# Reshaping a nanobody against a Roadblock/LAMTOR2 domain

The target is a Roadblock/LAMTOR2 domain-containing protein from an Acidobacteriota bacterium, possibly just one domain of it.

Target sequence: MLDGVEGAVGVGFVDREGETIQLEGQLEDYSHRVHLAYQGILVQNLRQIHQKDSFSWLISVHQRLTVVVKPLKNAYFLVLTLEHRKDLHKALMQLEDAAQELNQEL

Starting nanobody: QVQLVESGGGLVQAGGSLRLSCAASGITDNSYSLAWYRQDPGKQRALVARIFGKRITKYDDSVKGRFTISRDNAKNTVHLQMNSLKPEDTAVYYCNARDNYTYPDYWGQGTQVTVSS

Predicted structure:
């Protein structure tokens, strides 16, 4: 499922506390810290926003990385980190496919 | 009202197997993840294994390859198959049910597992 997002620095499937359930990718020191920040308190806070008014994607563009948060069924989340040189459109399509597969299991 | 009742604990020799079961009444769908935790004397409960939805699982590294968590959605039960048991697996094991929308989690009363050397 997460293996289907080619070119991602990291793709994480996280629970209500931002704890990693599954993680794929090769996270180096900087990208790892950005990814963990989104998994931690920020993903938990986005859960509360999503419960009030659901969103399909959140995209945050940083100096070196783009981060995408994708809500899943039952208040789970996917967190994608992608370097700017990679094809964002292709990664989003693959992330949507991964989300659909996970939602069938959830 | 969610209620969790564990069974299957006991005394077993090292290298043996046990199967823990937990009846999770009051759960009607896959919105709850189900888990087994262990507690050593004087320590906090630690995750052993959790199953999310139908088949997505997470294991503590110390039990990977030896323990298998599974759920029977028709019976609302979760099982922990414990193979190749070691004396360090001795602990009280608790069933846990977690819903991402609400707190607190639900817990069983625990079942003792004792592995003799």
């Amino acid at each position: 499922m997460l293996d289907g997002v080619e070119g991602a620095v990291g793709v994480g499937f996280v629970d209500r506390e931002g704890e990693t359930i599954q993680l794929e990718g090769q996270l180096e020191d900087y990208s790892h810290r950005v990814h963990l920040a989104y998994q931690g308190i920020l993903v938990q806070n986005l859960r509360q926003i999503h419960q009030k008014d659901s969103f399909s994607w959140l995209i945050s563009v940083h100096q070196r990385l783009t981060v995408v948060v994708k809500p899943l069924k039952n208040a789970y989340f996917l967190v994608l980190t992608l370097e700017h040189r990679k094809d964002l459109h292709k990664a989003l399509m693959q992330l949507e496919d991964a989300a659909q597969e996970l939602n069938q299991e959830l | 009202q969610v209620q969790l009742v564990e069974s299957g604990g006991g005394l077993v020799q090292a290298g043996g197997s046990l199967r823990l079961s937990c009846a999770a009444s009051g759960i009607t769908d896959n919105s709850y993840s189900l888990a087994w935790y262990r507690q050593d004397p004087g320590k906090q409960r630690a995750l052993v294994a959790r199953i999310f939805g139908k088949r997505i699982t997470k294991y503590d590294d110390s039990v990977k390859g030896r323990f298998t968590i599974s759920r029977d959605n028709a019976k609302n039960t979760v099982h922990l198959q414990m193979n190749s048991l070691k004396p360090e697996d001795t602990a009280v094991y608790y069933c846990n049910a977690r819903d991402n929308y609400t707190y607190p989690d639900y817990w069983g009363q625990g079942t003792q597992v004792t592995v003799s050397s």

The site on the target combines strand residues F13, I21, Q22 and Y76, loop residues D15, R16, T20, N74, A75 and L106, and helix residues Q51, L102, Q104 and E105. The binder approaches mainly through its CDR2 and CDR3 loops, and its numbering is sequential rather than an antibody scheme.

All structures and binding effects here are computed estimates, not measurements. Each step makes replacements in the incumbent, the best design so far, and is compared with it.

## Step 1

Determine whether predicted binding rises after D29->S + K58->N + R98->E.

Result: No, it stays about flat, and the starting design remains the incumbent. Binder position 29 in CDR1 has no lasting contact either way. In CDR2, N58 moves a hydrogen bond from the target's T20 backbone to that of I21. In CDR3, E98 removes a like-charge encounter with target R16 but also the packing against it. Gains and losses may cancel.

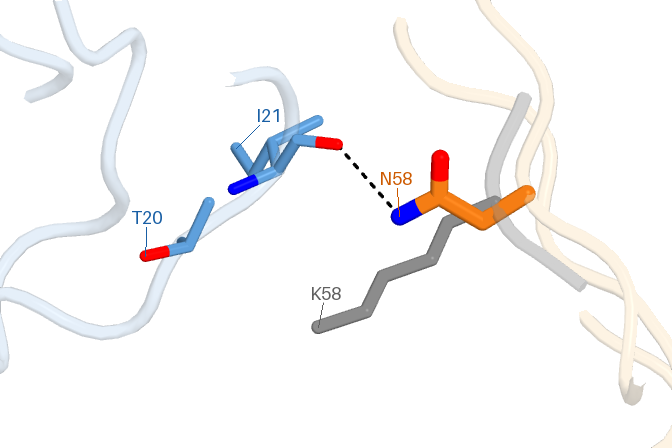
K58->N beside target T20 and I21, with the old side chain gray, the new one orange and target residues blue. Each close-up shows one of several predicted models, with close polar atoms joined by dashes; the text goes by what most predictions agree on, which may be fewer bonds.

## Step 2

Is the nanobody predicted to bind worse than the incumbent after N30->S + F52->Y + Y103->G?

Result: No, it binds better in the prediction and becomes the incumbent. Binder position 30 still only grazes target N74 and L106, and the CDR2 ring at 52 still rests on target I21 and Y76. CDR3 changes more: position 103 trades side-chain contacts with target R16 and E17 for a hydrogen bond from its backbone to R16. Binder N100 gains a bond to the R16 backbone, while T102 loses its bond to R16. This step alone cannot assign the credit.

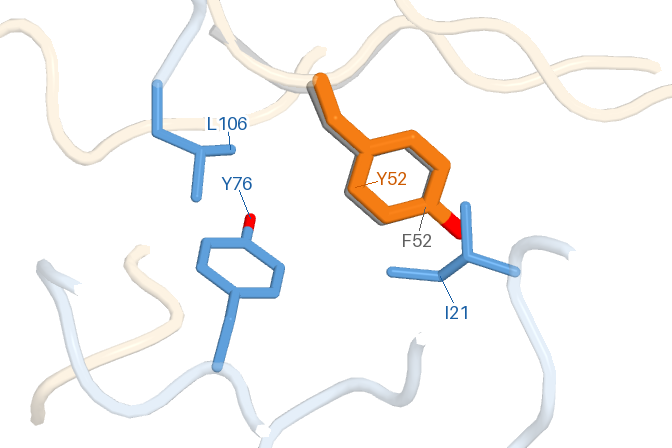
F52->Y with target I21, Y76 and L106.

## Step 3

Is it true that Y52->F would leave predicted binding unaffected?

Result: Yes, essentially unaffected, and the incumbent keeps Y52. Both rings lie against target I21 and Y76, so the hydroxyl appears dispensable. The previous gain therefore probably comes from binder position 30, position 103 or both.

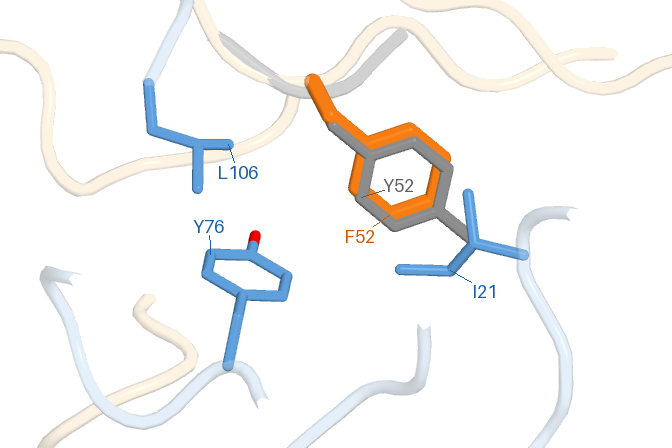
Y52->F with target I21, Y76 and L106.

## Step 4

In what direction, if any, would Y52->G move predicted binding?

Result: Sharply downward. Glycine removes the whole side chain that covers target I21 and Y76, and the complex can no longer be modelled reliably. That nonpolar contact probably anchors CDR2.

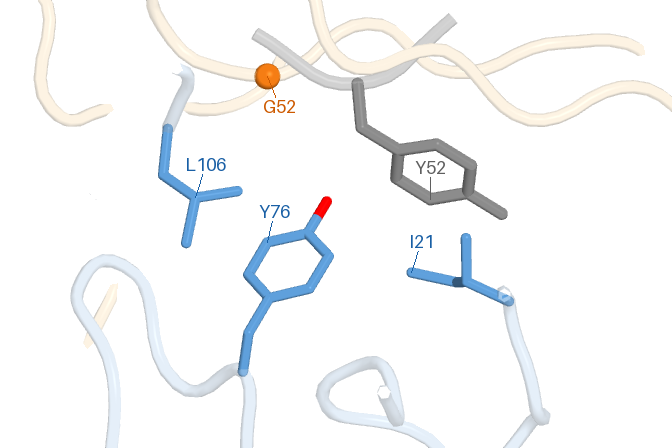
Y52->G with target I21, Y76 and L106.

## Step 5

Does predicted binding rise after Y101->W?

Result: No, it holds roughly level, so Y101 stays. Like tyrosine, this CDR3 tryptophan leans on target Q51 and N74. It also reaches A75, and its backbone hydrogen-bonds to target R47. The larger ring fits, but the added contacts bring no evident benefit.

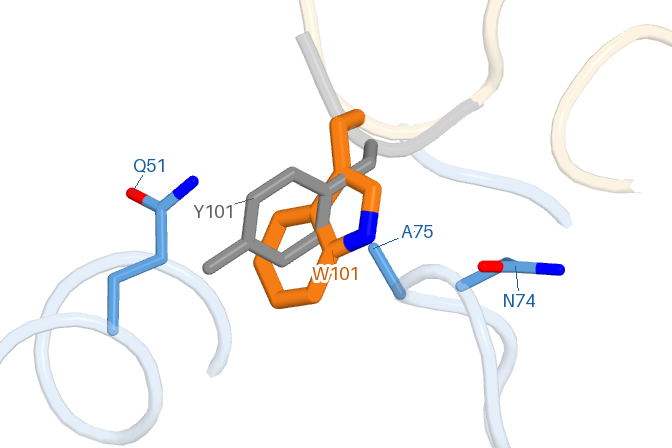
Y101->W with target Q51, N74 and A75.

## Step 6

Is the nanobody expected to be a worse binder than the incumbent after N100->T?

Result: Yes, far worse in the prediction. In CDR3, N100 nestles against target D15, R16 and Y76 and hydrogen-bonds to the backbones of R16, N74 and A75. Threonine retains only the N74 bond and packs against N74 and Y76. Its short, branched side chain apparently cannot bridge these target loops as the amide does.

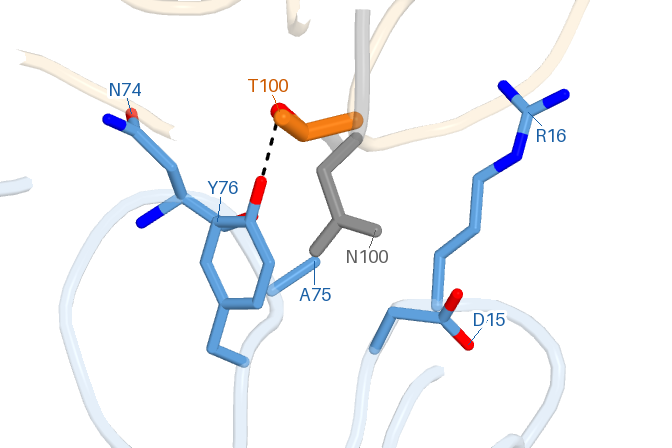
N100->T among target D15, R16, N74, A75 and Y76.

## Step 7

Is it true that R98->P would make no difference to predicted binding?

Result: No, it would drop steeply. Binder R98 sits against target R16 despite their shared charge, and with proline no dependable arrangement emerges. Step 1 tolerates glutamate here alongside other replacements, so proline's constraint on the CDR3 backbone is a likelier cause than the loss of arginine.

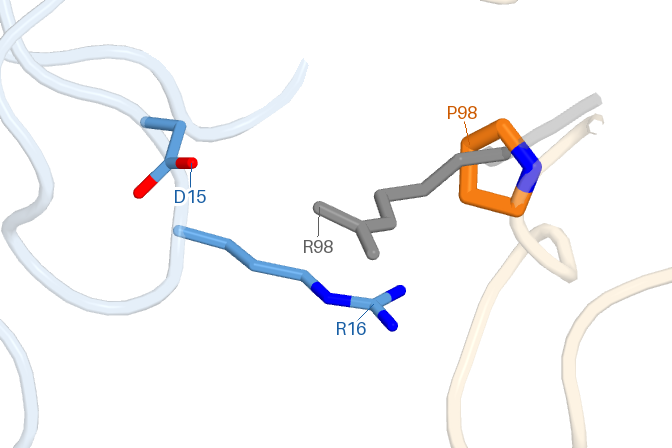
R98->P laid onto the earlier design's pose, near target D15 and R16.

## Step 8

Which way, if either, would S31->R + G53->K + N100->F move predicted binding?

Result: Far downward, leaving the binder's placement uncertain. In the incumbent, S31 in CDR1 touches target N74, and G53 in CDR2 skims E105 and L106. Long, charged side chains may crowd both spots, while phenylalanine cannot make N100's side-chain hydrogen bonds. Step 6 makes position 100 a suspect, but the effects are not separated.

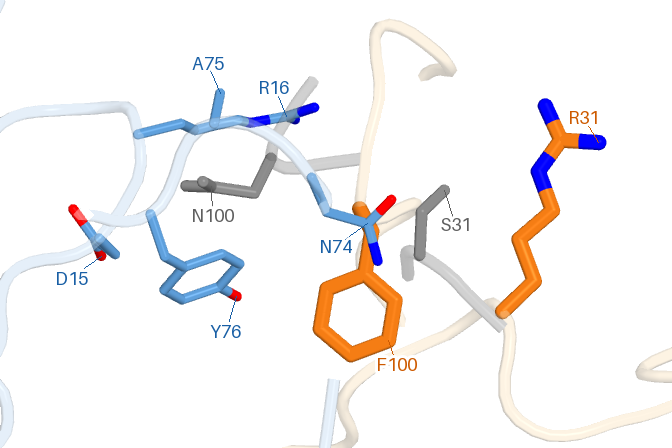
N100->F and S31->R with target D15, R16, N74, A75 and Y76.

## Step 9

Determine whether modelled binding rises after Y52->A.

Result: No, it falls. Alanine still meets target Y76 but no longer reaches I21. Binder K58 now packs against I21, and R98 forms a salt bridge with target D15, yet these do not seem to make up for the missing ring.

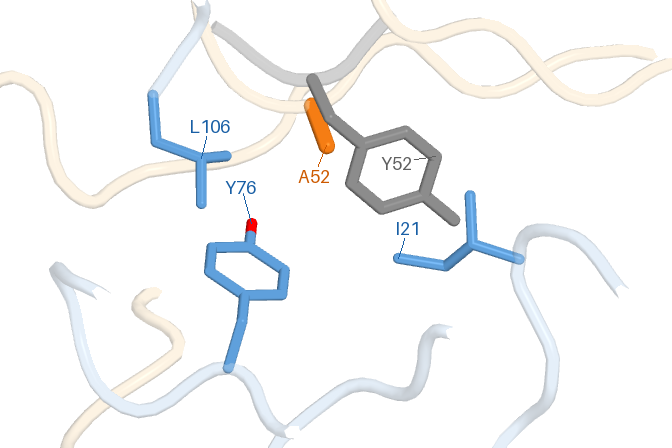
Y52->A with target I21, Y76 and L106.

## Step 10

Is predicted binding worse than the incumbent's after S33->T + G53->Y + K58->L?

Result: Yes, much worse, and no trustworthy complex forms. Threonine adds a branch in CDR1 beside target Y76, tyrosine adds bulk near E105 and L106, and leucine cannot reproduce K58's hydrogen bond to the T20 backbone. As in step 8, enlarging G53 accompanies a collapse, which suggests limited room without proving it.

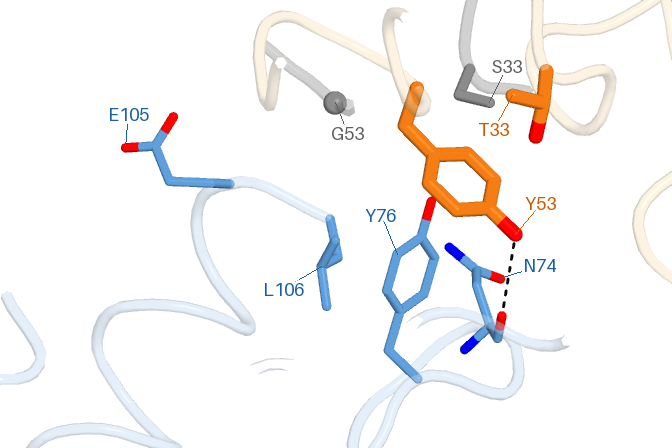
G53->Y and S33->T with target N74, Y76, E105 and L106.

## Step 11

Is it true that G103->L would leave expected binding unchanged?

Result: No, it would drop. Leucine packs against target R16 in place of glycine's backbone hydrogen bond. Binder T102 regains a bond to R16, but N100 loses its bonds to the target's R16 and A75 backbones. Glycine may let CDR3 take a shape that seats N100 well, which would also fit step 2.

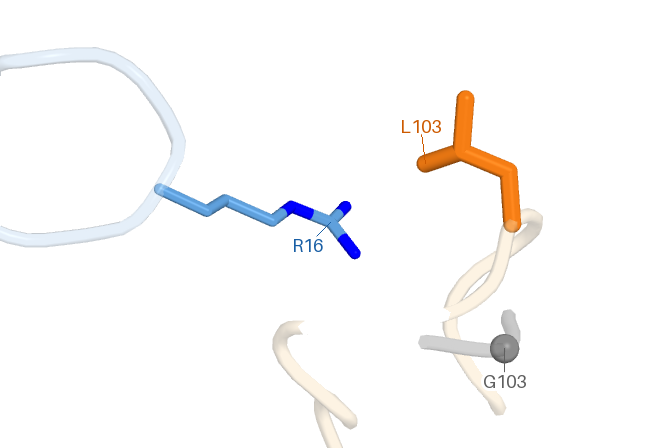
G103->L beside target R16.

## Step 12

In what direction, if any, would Y52->L shift predicted binding?

Result: Downward. Leucine keeps contact with target I21 and Y76 and adds F13 and L106. Nearby, binder K54 loses its hydrogen bond to the target's Q104 backbone and bonds differently to E105. Touching more residues is not enough; a flat ring seems to position CDR2 better than a branched side chain.

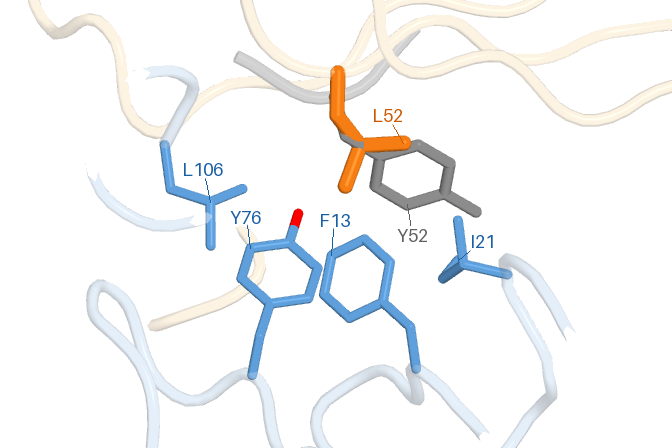
Y52->L with target F13, I21, Y76 and L106.

## Step 13

Does predicted binding rise after D29->S + S33->P + G103->Y?

Result: No, it falls a long way. Binder position 29 remains out of contact, P33 packs against target R16, and Y103 finds no stable partner. Binder Y52 gains a hydrogen bond to target D15, but N100 loses its bonds to the R16, N74 and A75 backbones. That disruption plausibly explains the decline, though no single replacement can be blamed.

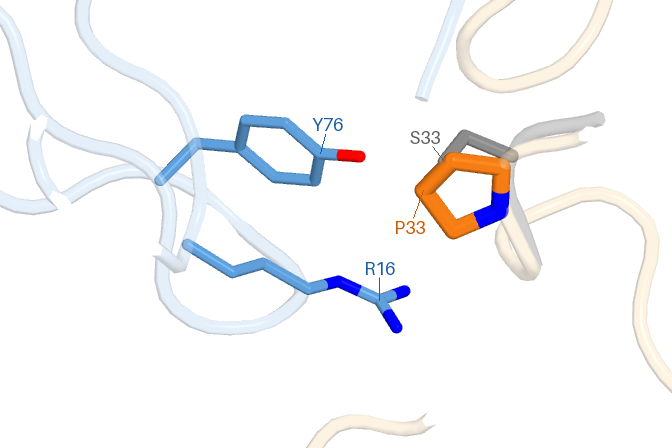
S33->P with target R16 and Y76.

## Step 14

Is the nanobody a worse predicted binder than the incumbent after Y52->K?

Result: Yes, far worse, with no convincing bound structure. Lysine puts a flexible, charged side chain where a ring covers target I21 and Y76. Burying that charge is probably costly, despite acidic target residues nearby.

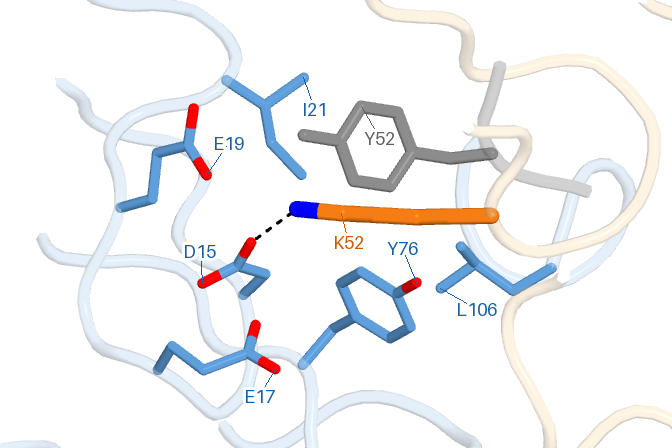
Y52->K with target D15, E17, E19, I21, Y76 and L106.

## Step 15

Is it true that S33->A would leave modelled binding unaffected?

Result: No, it would decline. Both side chains merely brush target Y76, so the contacts do not explain the loss. The serine hydroxyl may help support the binder's own loops.

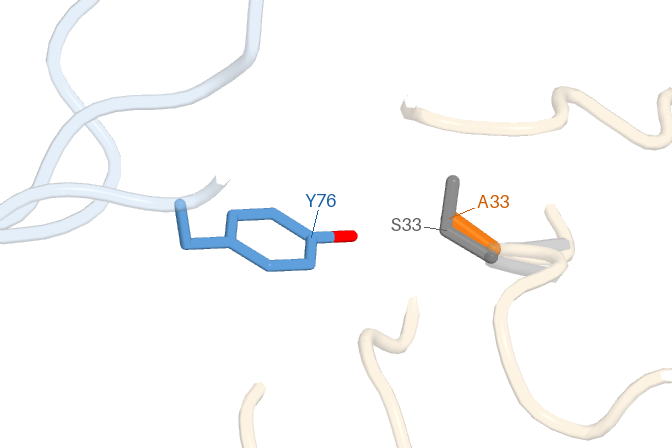
S33->A beside target Y76.

## Step 16

Which way, if either, would S33->F + K54->Y + Y101->R move predicted binding?

Result: Downward. Binder F33 still only grazes target Y76. Y54 keeps the backbone pairing with target E105 but loses the hydrogen bond to Q104, and R101 touches N74 but no longer Q51. Binder G103 also loses its bond to target R16. Any of these losses could contribute.

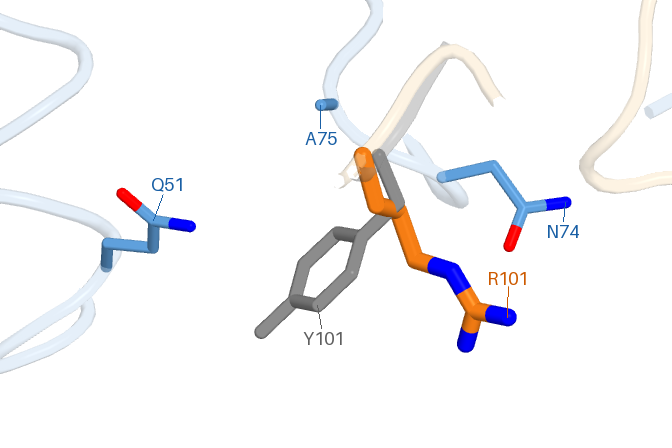
Y101->R with target Q51, N74 and A75.

## Step 17

Determine whether predicted binding rises after D99->E.

Result: No, it falls. This CDR3 residue hydrogen-bonds to target R16 through its backbone in both versions, and binder Y101 and T102 even gain bonds to target R47 and R16, respectively. The contacts offer no explanation; perhaps the shorter aspartate better supports the loop's shape.

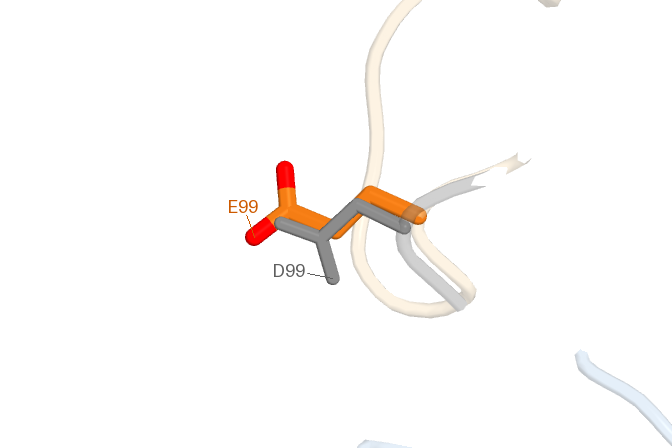
D99->E, with no target residue close enough to be drawn.

## Step 18

Is the nanobody predicted to bind worse than the incumbent after Y101->N?

Result: No, predicted binding improves, and this becomes the incumbent. Asparagine gives up target Q51 but stays against N74 and now hydrogen-bonds to it, while its backbone bonds to target R16. Another backbone bond to R16 shifts from binder G103 to T102. Since tryptophan brings no gain, a compact polar partner for N74 seems more useful than ring area.

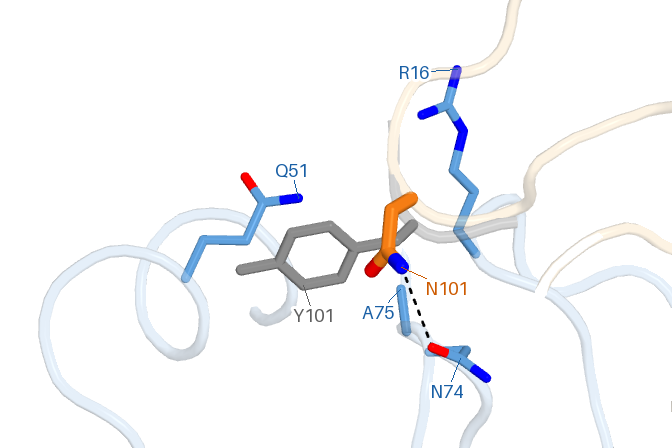
Y101->N with target R16, Q51, N74 and A75.

## The final design

The best design overall carries N30->S + F52->Y + Y103->G from step 2 and Y101->N from step 18. It is predicted to bind far better than the starting nanobody, with moderate confidence in the modelled interface.

Final sequence: QVQLVESGGGLVQAGGSLRLSCAASGITDSSYSLAWYRQDPGKQRALVARIYGKRITKYDDSVKGRFTISRDNAKNTVHLQMNSLKPEDTAVYYCNARDNNTGPDYWGQGTQVTVSS

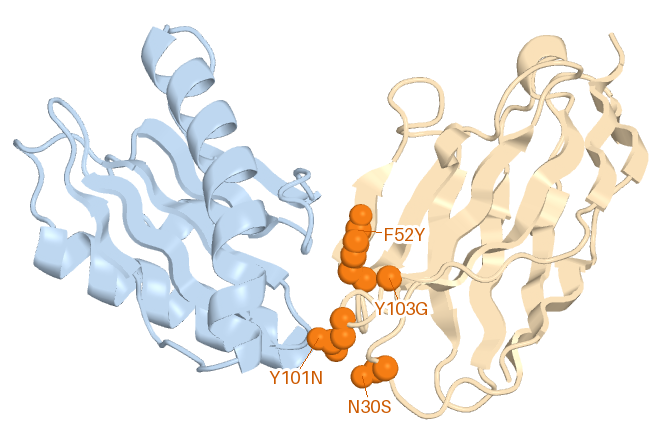
The whole final complex, with the target pale blue, the binder pale orange and side chains that differ from the start as orange spheres.

## What this target wants from a binder

In CDR2, the predictions favor an aromatic ring at binder position 52, tyrosine or phenylalanine, over target I21 and Y76. Leucine and alanine fall short, and glycine and lysine fare much worse. Around that ring, binder K54 hydrogen-bonds to the target's Q104 and E105 backbone, R55 forms a salt bridge with E105, I56 packs against F13 and E105, and K58 bonds to the T20 backbone. None of these supporting residues is tested alone.

In CDR3, the predictions favor compact polar side chains and an accessible backbone. Binder N100 links the target's R16, N74 and A75 backbones, N101 pairs with target N74, and the backbone from 100 to 102 engages target R16. Glycine at 103 appears to help this arrangement.

The predictions also favor keeping binder S33 and D99, avoiding proline at 98 and, less certainly, avoiding bulk at 53. Extra contacts offer little predicted benefit when they come at the expense of the ring at 52 or the hydrogen bonds of N100.